How do you grip a surface that is greasy in one place and polar right beside it? Our target, an anti-sigma factor antagonist from Streptosporangiaceae, sets leucines, valines and aromatic rings next to serines and an aspartate. A binder has to cover the hydrocarbon while replacing the hydrogen bonds those polar groups make with water.

Here is the target: MDEFTVDLDRHGDIVVIRLHGELDLRTAPTLRDCLAVALSQLDAPIVVVDASRLTFCDSSGVSVLLSGYGLAKAAGGHLALSCVGGRLTRVLEVTGLISHFQIFPTTHEALAELR

And here is our starting minibinder: HHHHHEEREEYLEEKEEENKEDLDNFDKIMKDIVRDKLEKRRRRRRDDDDDDDEEEEELKKRVRRRVRRIRKRFRKVVKEDLEYILEEMEEEEQ

Predicted starting complex, target first:
């Protein structure tokens, strides 16, 4: 059916979280749980959220990303975004949040910079 | 189903409460982030002003203003998203 999924990959000390499908009010809890797990596994965790397969995102999705950013900072780590486009870009721009996330055009560039 | 209408309202109230909690945590997080960014700008100017208490108070005001502006814009997007969801639920009931 129309399934939202979240895939976790380890690239050394960095966790890449890949989003597939629509991130909205119904699916945000799935990402929230995934972020909590990923951010609890290491001291000073570094997470890259890859949005290349994200087909829709609303304010509920952005709220989860902000919550994950806060958790990463509290643990002494970091959260970055990659492959941001579409509705996610628009929400970040109109709210003024876009200057407060580190955003990479690709996951490859994120991993090269953050390692 | 007439029960669907009541379930829809409970669902939306629950999600509005979750959004409120996220916004409260947002403010705490954003204050630190905005302050850190604005402090980096201040240090870059290399001011030799000895009135650090007055600059600190002005920085706090700037941080509060920026966080408030971001929160206000974000609440507007949340409202628009909730209105869209309500319209879809009404169409599904038809």

Every structure and binding effect here is a computed best guess, and none is measured.

Two binder helices meet the site. The first lays F26, M30 and I33 across the target's L66, Y69, L97 and H100, while the second brings F74 and D81 to the area around its S59. Each round makes swaps in the parent, the best design so far.

## Round 1: Y11L+M30Q+D81Y

Binding-wise, the Y11L+M30Q+D81Y variant is predicted to be badly impaired. In the parent, Y11 grazes target L25, M30 rests on L97 and H100, and D81 hydrogen-bonds to S59 and pairs with R87. Losing that carboxylate may hurt, but the variant cannot be placed reliably, so its contacts are unknown.

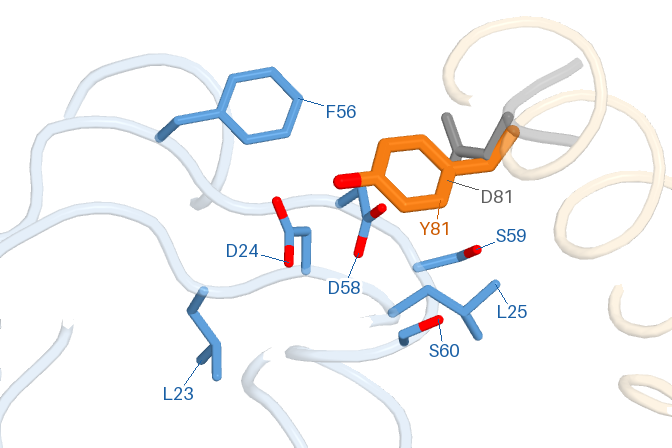
D81Y overlaid on the parent's pose, with the old side chain gray, the new one orange, and target residues including D58, S59 and S60 blue. In every panel, a dashed line is a polar contact in that particular model; the description keeps to bonds found in a majority of the models.

## Round 2: K15E+D22Y+F74Y

Consider K15E+D22Y+F74Y. Predicted affinity falls sharply, and no trustworthy complex emerges. We have reversed a charge beside target L25, removed a salt bridge to target R32, and added a hydroxyl to a ring nestled against the target's S59, V62, S63 and T95. Any of these could be responsible.

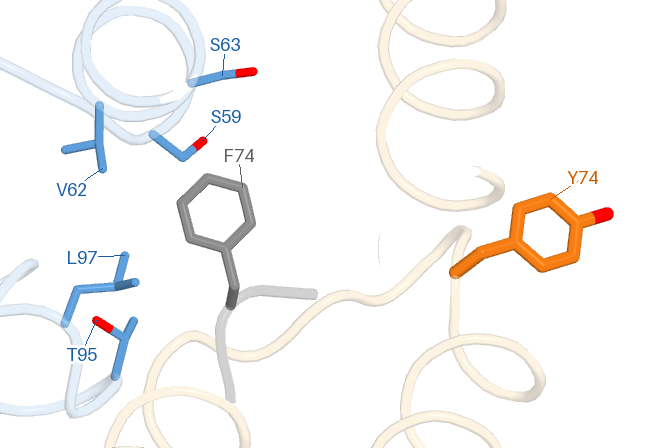
F74Y overlaid on the parent's pose, near target S59, V62, S63 and T95.

## Round 3: Y11H+I33V+R73Q

In the Y11H+I33V+R73Q variant, the modelled hold is much weaker. The parent's I33 touches target Y69 and H100, R73 leans on T95, and Y11 skims L25. Shorter side chains may fall short of those partners, though the new arrangement is uncertain.

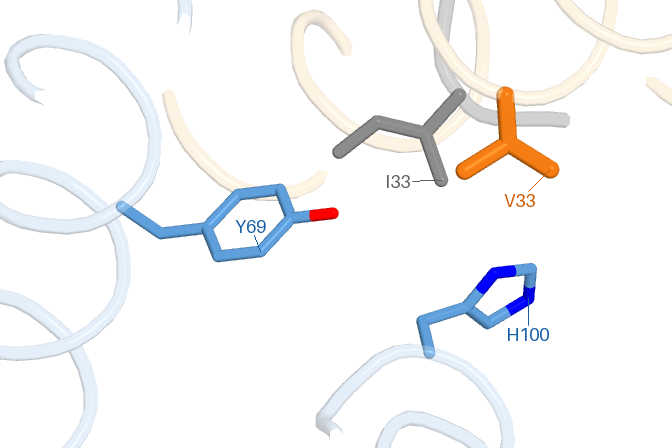
I33V overlaid on the parent's pose, beside target Y69 and H100.

## Round 4: E18D+F26W+R73Q

The E18D+F26W+R73Q variant is predicted to be a weaker binder than the parent. Binder E18 has no steady partner, whereas F26 sits on target L66 and L97. Tryptophan may be too bulky there, but R73 changes too, and there is no dependable geometry to check.

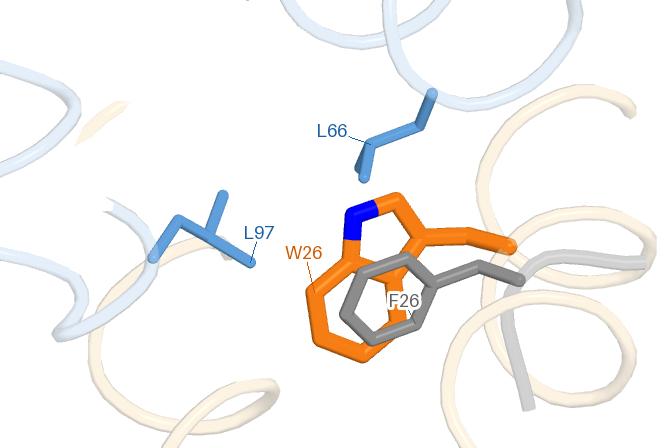
F26W beside target L66 and L97.

## Round 5: E18R+N19D+F74N

Grafting E18R+N19D+F74N onto the parent greatly loosens its computed grip, leaving its placement unresolved. Binder E18 and N19 hardly engage the target, so suspicion falls on F74N: a small amide would cover target V62 and T95 poorly compared with a phenyl ring.

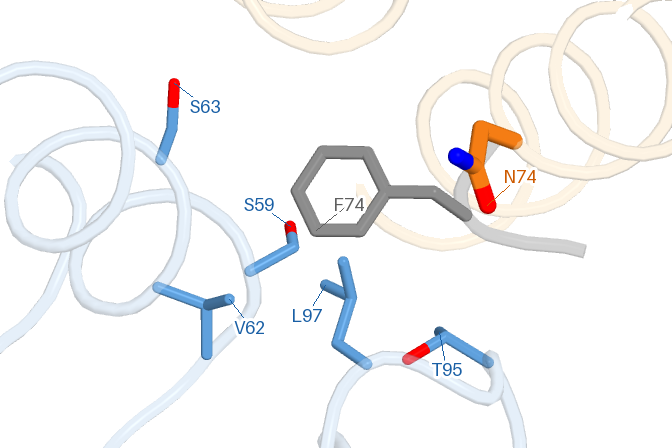
F74N overlaid on the parent's pose, near target S59, V62, S63 and T95.

## Round 6: E18L+R73E+V78T

The E18L+R73E+V78T variant's engagement is expected to fade markedly. The parent's R73 lies against target T95, and its V78 against S59. Reversing one's charge and making the other polar could disturb the second helix's seating, although no reliable structure confirms this.

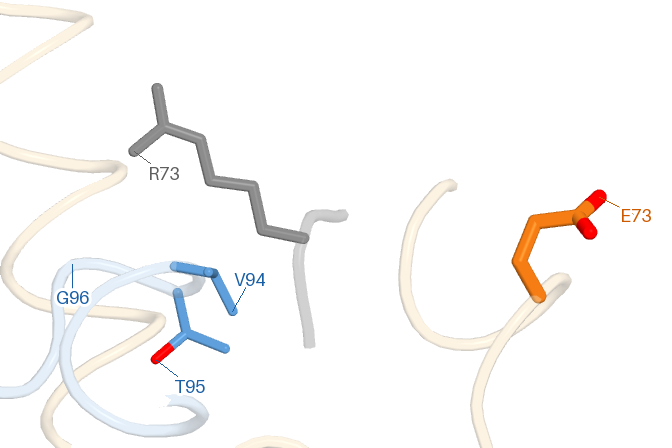
R73E overlaid on the parent's pose, beside target V94, T95 and G96.

## Round 7: L23Q+I70M+R73A

Predicted binding is impaired in the L23Q+I70M+R73A variant, whose position is left in doubt. In the parent, L23 makes no lasting target contact, and I70 meets target L97. Alanine would give up R73's reach toward target T95, a plausible cost that we cannot separate from the other swaps.

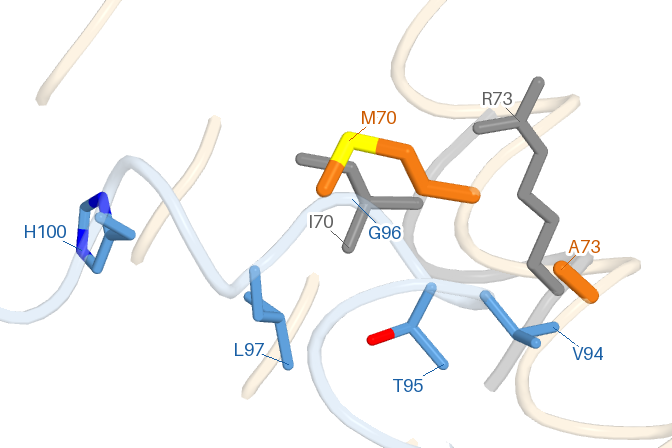
I70M+R73A near target T95, L97 and H100.

## Round 8: D81E

Now consider D81E alone. Computed affinity is far lower, with no credible bound arrangement. The parent's aspartate hydrogen-bonds to the backbone and side chain of target S59 and pairs with R87, all beside the target's like-charged D58. Glutamate keeps the charge but adds a methylene, which this particular parent apparently accommodates poorly.

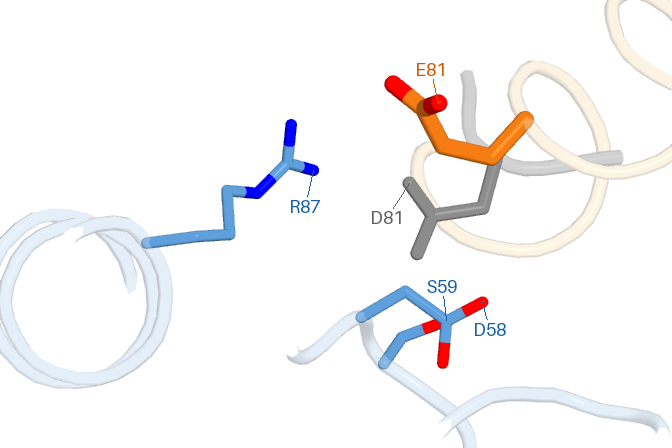
D81E overlaid on the parent's pose, among target D58, S59 and R87.

## Round 9: K15V+M30T+R73Q

With K15V+M30T+R73Q, the predicted hold is far weaker. The parent's long side chains reach the target at L25 (K15), L97 and H100 (M30), and T95 (R73). Shortening them all may thin the packing, but the variant's own contacts cannot be read.

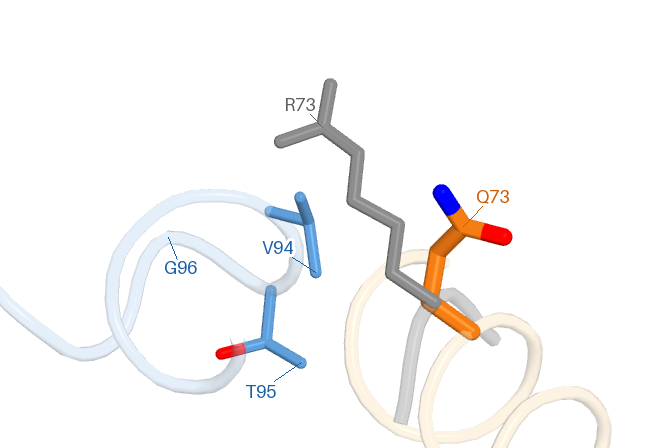
R73Q overlaid on the parent's pose, beside target V94, T95 and G96.

## Round 10: D22N+R73A+D81E

The D22N+R73A+D81E variant is modelled as a much weaker binder, without a settled position. It gives up the charge that pairs with target R32 and trims the side chain on target T95. Since D81E was damaging alone, we learn little about its companions.

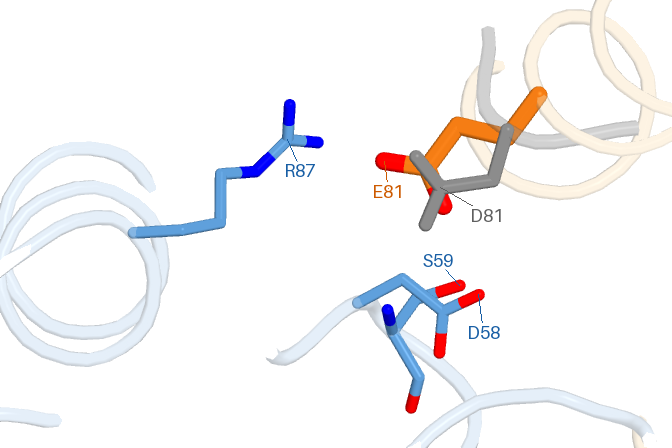
D81E superimposed on the parent's pose, with target D58, S59 and R87.

## Round 11: I33M

Grafting I33M onto the parent improves its predicted grip. Methionine keeps isoleucine's contacts with target Y69 and H100 and extends to L66 and F101, while binder K37 settles against H100. A longer, unbranched side chain seems to fill this largely aromatic patch better. We carry I33M forward.

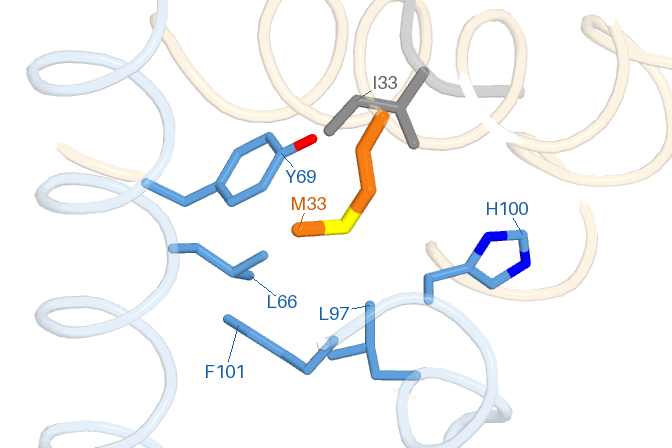
I33M among target L66, Y69, H100 and F101.

## Round 12: D22T+R66K+R73K

Engagement is predicted to fade with D22T+R66K+R73K. Binder position 22 trades its salt bridge with target R32 for a hydrogen bond to S63, position 66 loses its hydrogen bond to H100, and position 73 stays on T95. The binder's K15 and E18 gain hydrogen bonds to target S60, but its M33, K37 and F74 each lose some packing. The gains apparently fail to repay the losses.

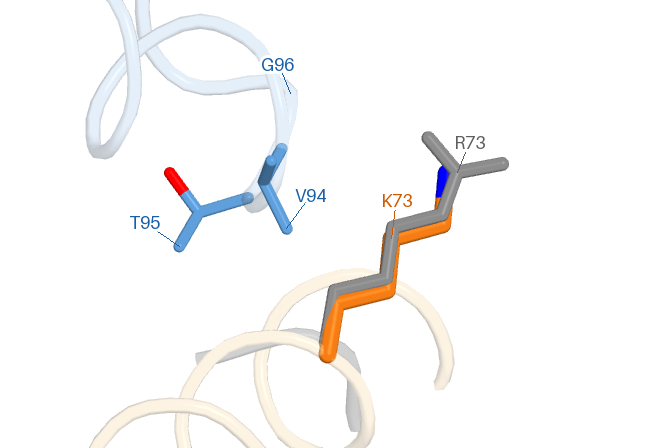
R73K beside target V94, T95 and G96.

## Round 13: R73F+F74T+V77T

For R73F+F74T+V77T, modelled binding is severely impaired, and no convincing complex forms. The parent's V77 only brushes the target, but its F74 is well seated against S59, V62, S63 and T95. A ring at binder position 73 may be no substitute for one at 74.

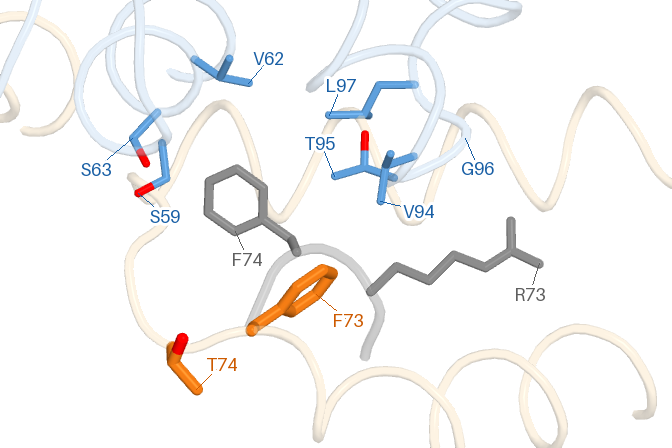
R73F+F74T overlaid on the parent's pose, near target V62, V94 and T95.

## Round 14: E18Q+I70M+D81E

Consider E18Q+I70M+D81E. Predicted affinity rises above the parent's. Binder Q18 finds target L25, and M70 spreads from L97 onto G96 and H100. Binder E81 keeps the hydrogen bonds to target S59 and lies against it, but loses the R87 salt bridge.

Elsewhere, binder E14 pairs with target R26, and D22 hydrogen-bonds to S60 and S63, while the binder's K15, I29 and F74 shed some packing. Remember that D81E alone was very costly, and I70M appeared in a losing combination. Context evidently matters, perhaps through a small shift across the interface, and no single swap earns the credit. All three join I33M in the new parent.

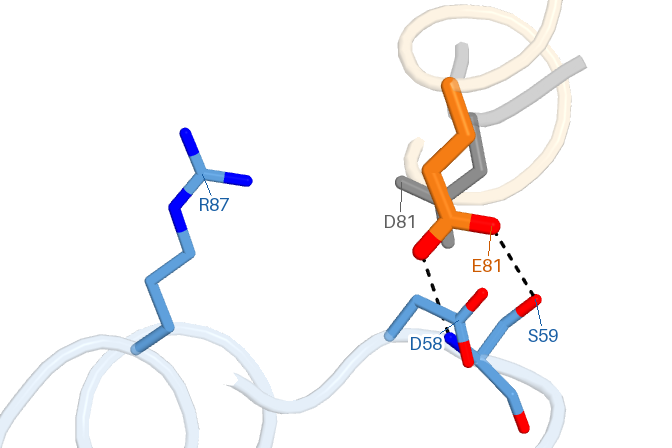
D81E among target D58, S59 and R87.

## Round 15: D36E

In the D36E variant, the computed hold is essentially unchanged. Either acid forms a salt bridge with target K73, and glutamate adds a hydrogen bond to target Y69. That extra contact brings no clear benefit, so the parent keeps D36.

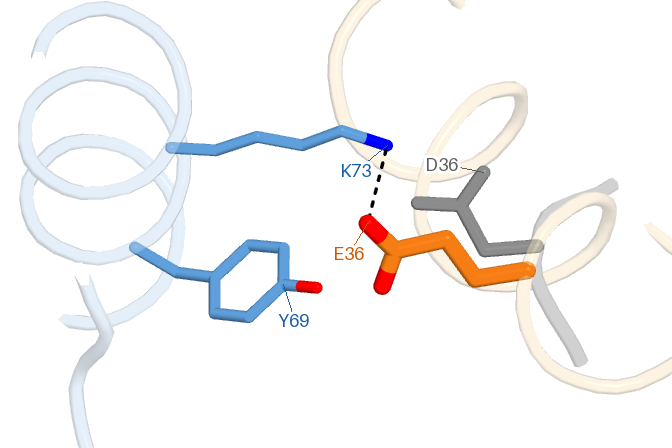
D36E beside target Y69 and K73.

## Round 16: Y11E+E14L+R73Y

The Y11E+E14L+R73Y variant is predicted to bind far more weakly than the parent. Binder Y11 had covered target L25 and R26, with E14 pairing with R26, and their replacements merely graze L25. Tyrosine at binder position 73 only skims target V94 and T95, where arginine lay snugly. Binder K15 regains L25, but D22 and N25 lose hydrogen bonds to target S60 and S63, respectively, suggesting that the disturbance spreads.

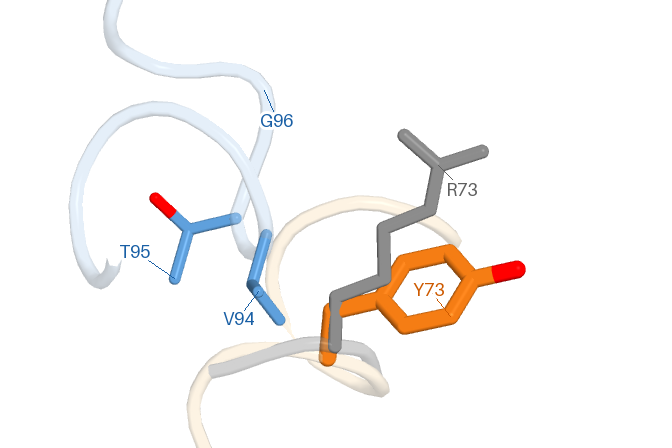
R73Y beside target V94, T95 and G96.

## What the target wants

The best design carries E18Q+I33M+I70M+D81E and is predicted to bind far better than the start.

Its sequence is: HHHHHEEREEYLEEKEEQNKEDLDNFDKIMKDMVRDKLEKRRRRRRDDDDDDDEEEEELKKRVRRRVRRMRKRFRKVVKEELEYILEEMEEEEQ

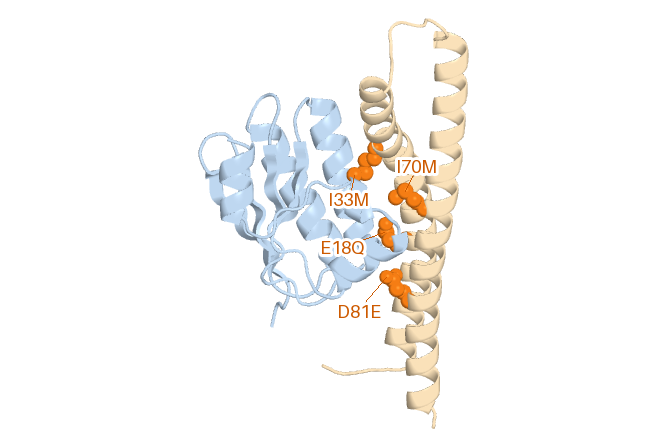
The final complex, with the target pale blue, the binder pale orange, and side chains that differ from the start as orange spheres.

The predictions favor hydrophobic cover over the target's L66, Y69, L97, H100 and F101, supplied by binder F26, I29, M30, M33 and M70. Methionine at 33 is the only gain isolated by a single swap. Nearby, they favor keeping binder F74 on target V62 and T95, and R73 along V94 and T95. Every variant changing either fares worse, though always with other swaps present.

On the polar side, the favored design offers hydrogen bonds to the target's serines from K15, D22, N25 and a carboxylate at 81, whose preferred length seems to depend on the rest of the binder. Salt bridges join binder E14, K15 and D36 to target R26, D58 and K73, respectively, while binder Y11 and Q18 cover target L25.

The predictions argue against shortening the packing residues, making the hydrophobic ones polar, or stripping charges that have partners. They also warn against assuming that a conservative swap is harmless, or that an added hydrogen bond must help.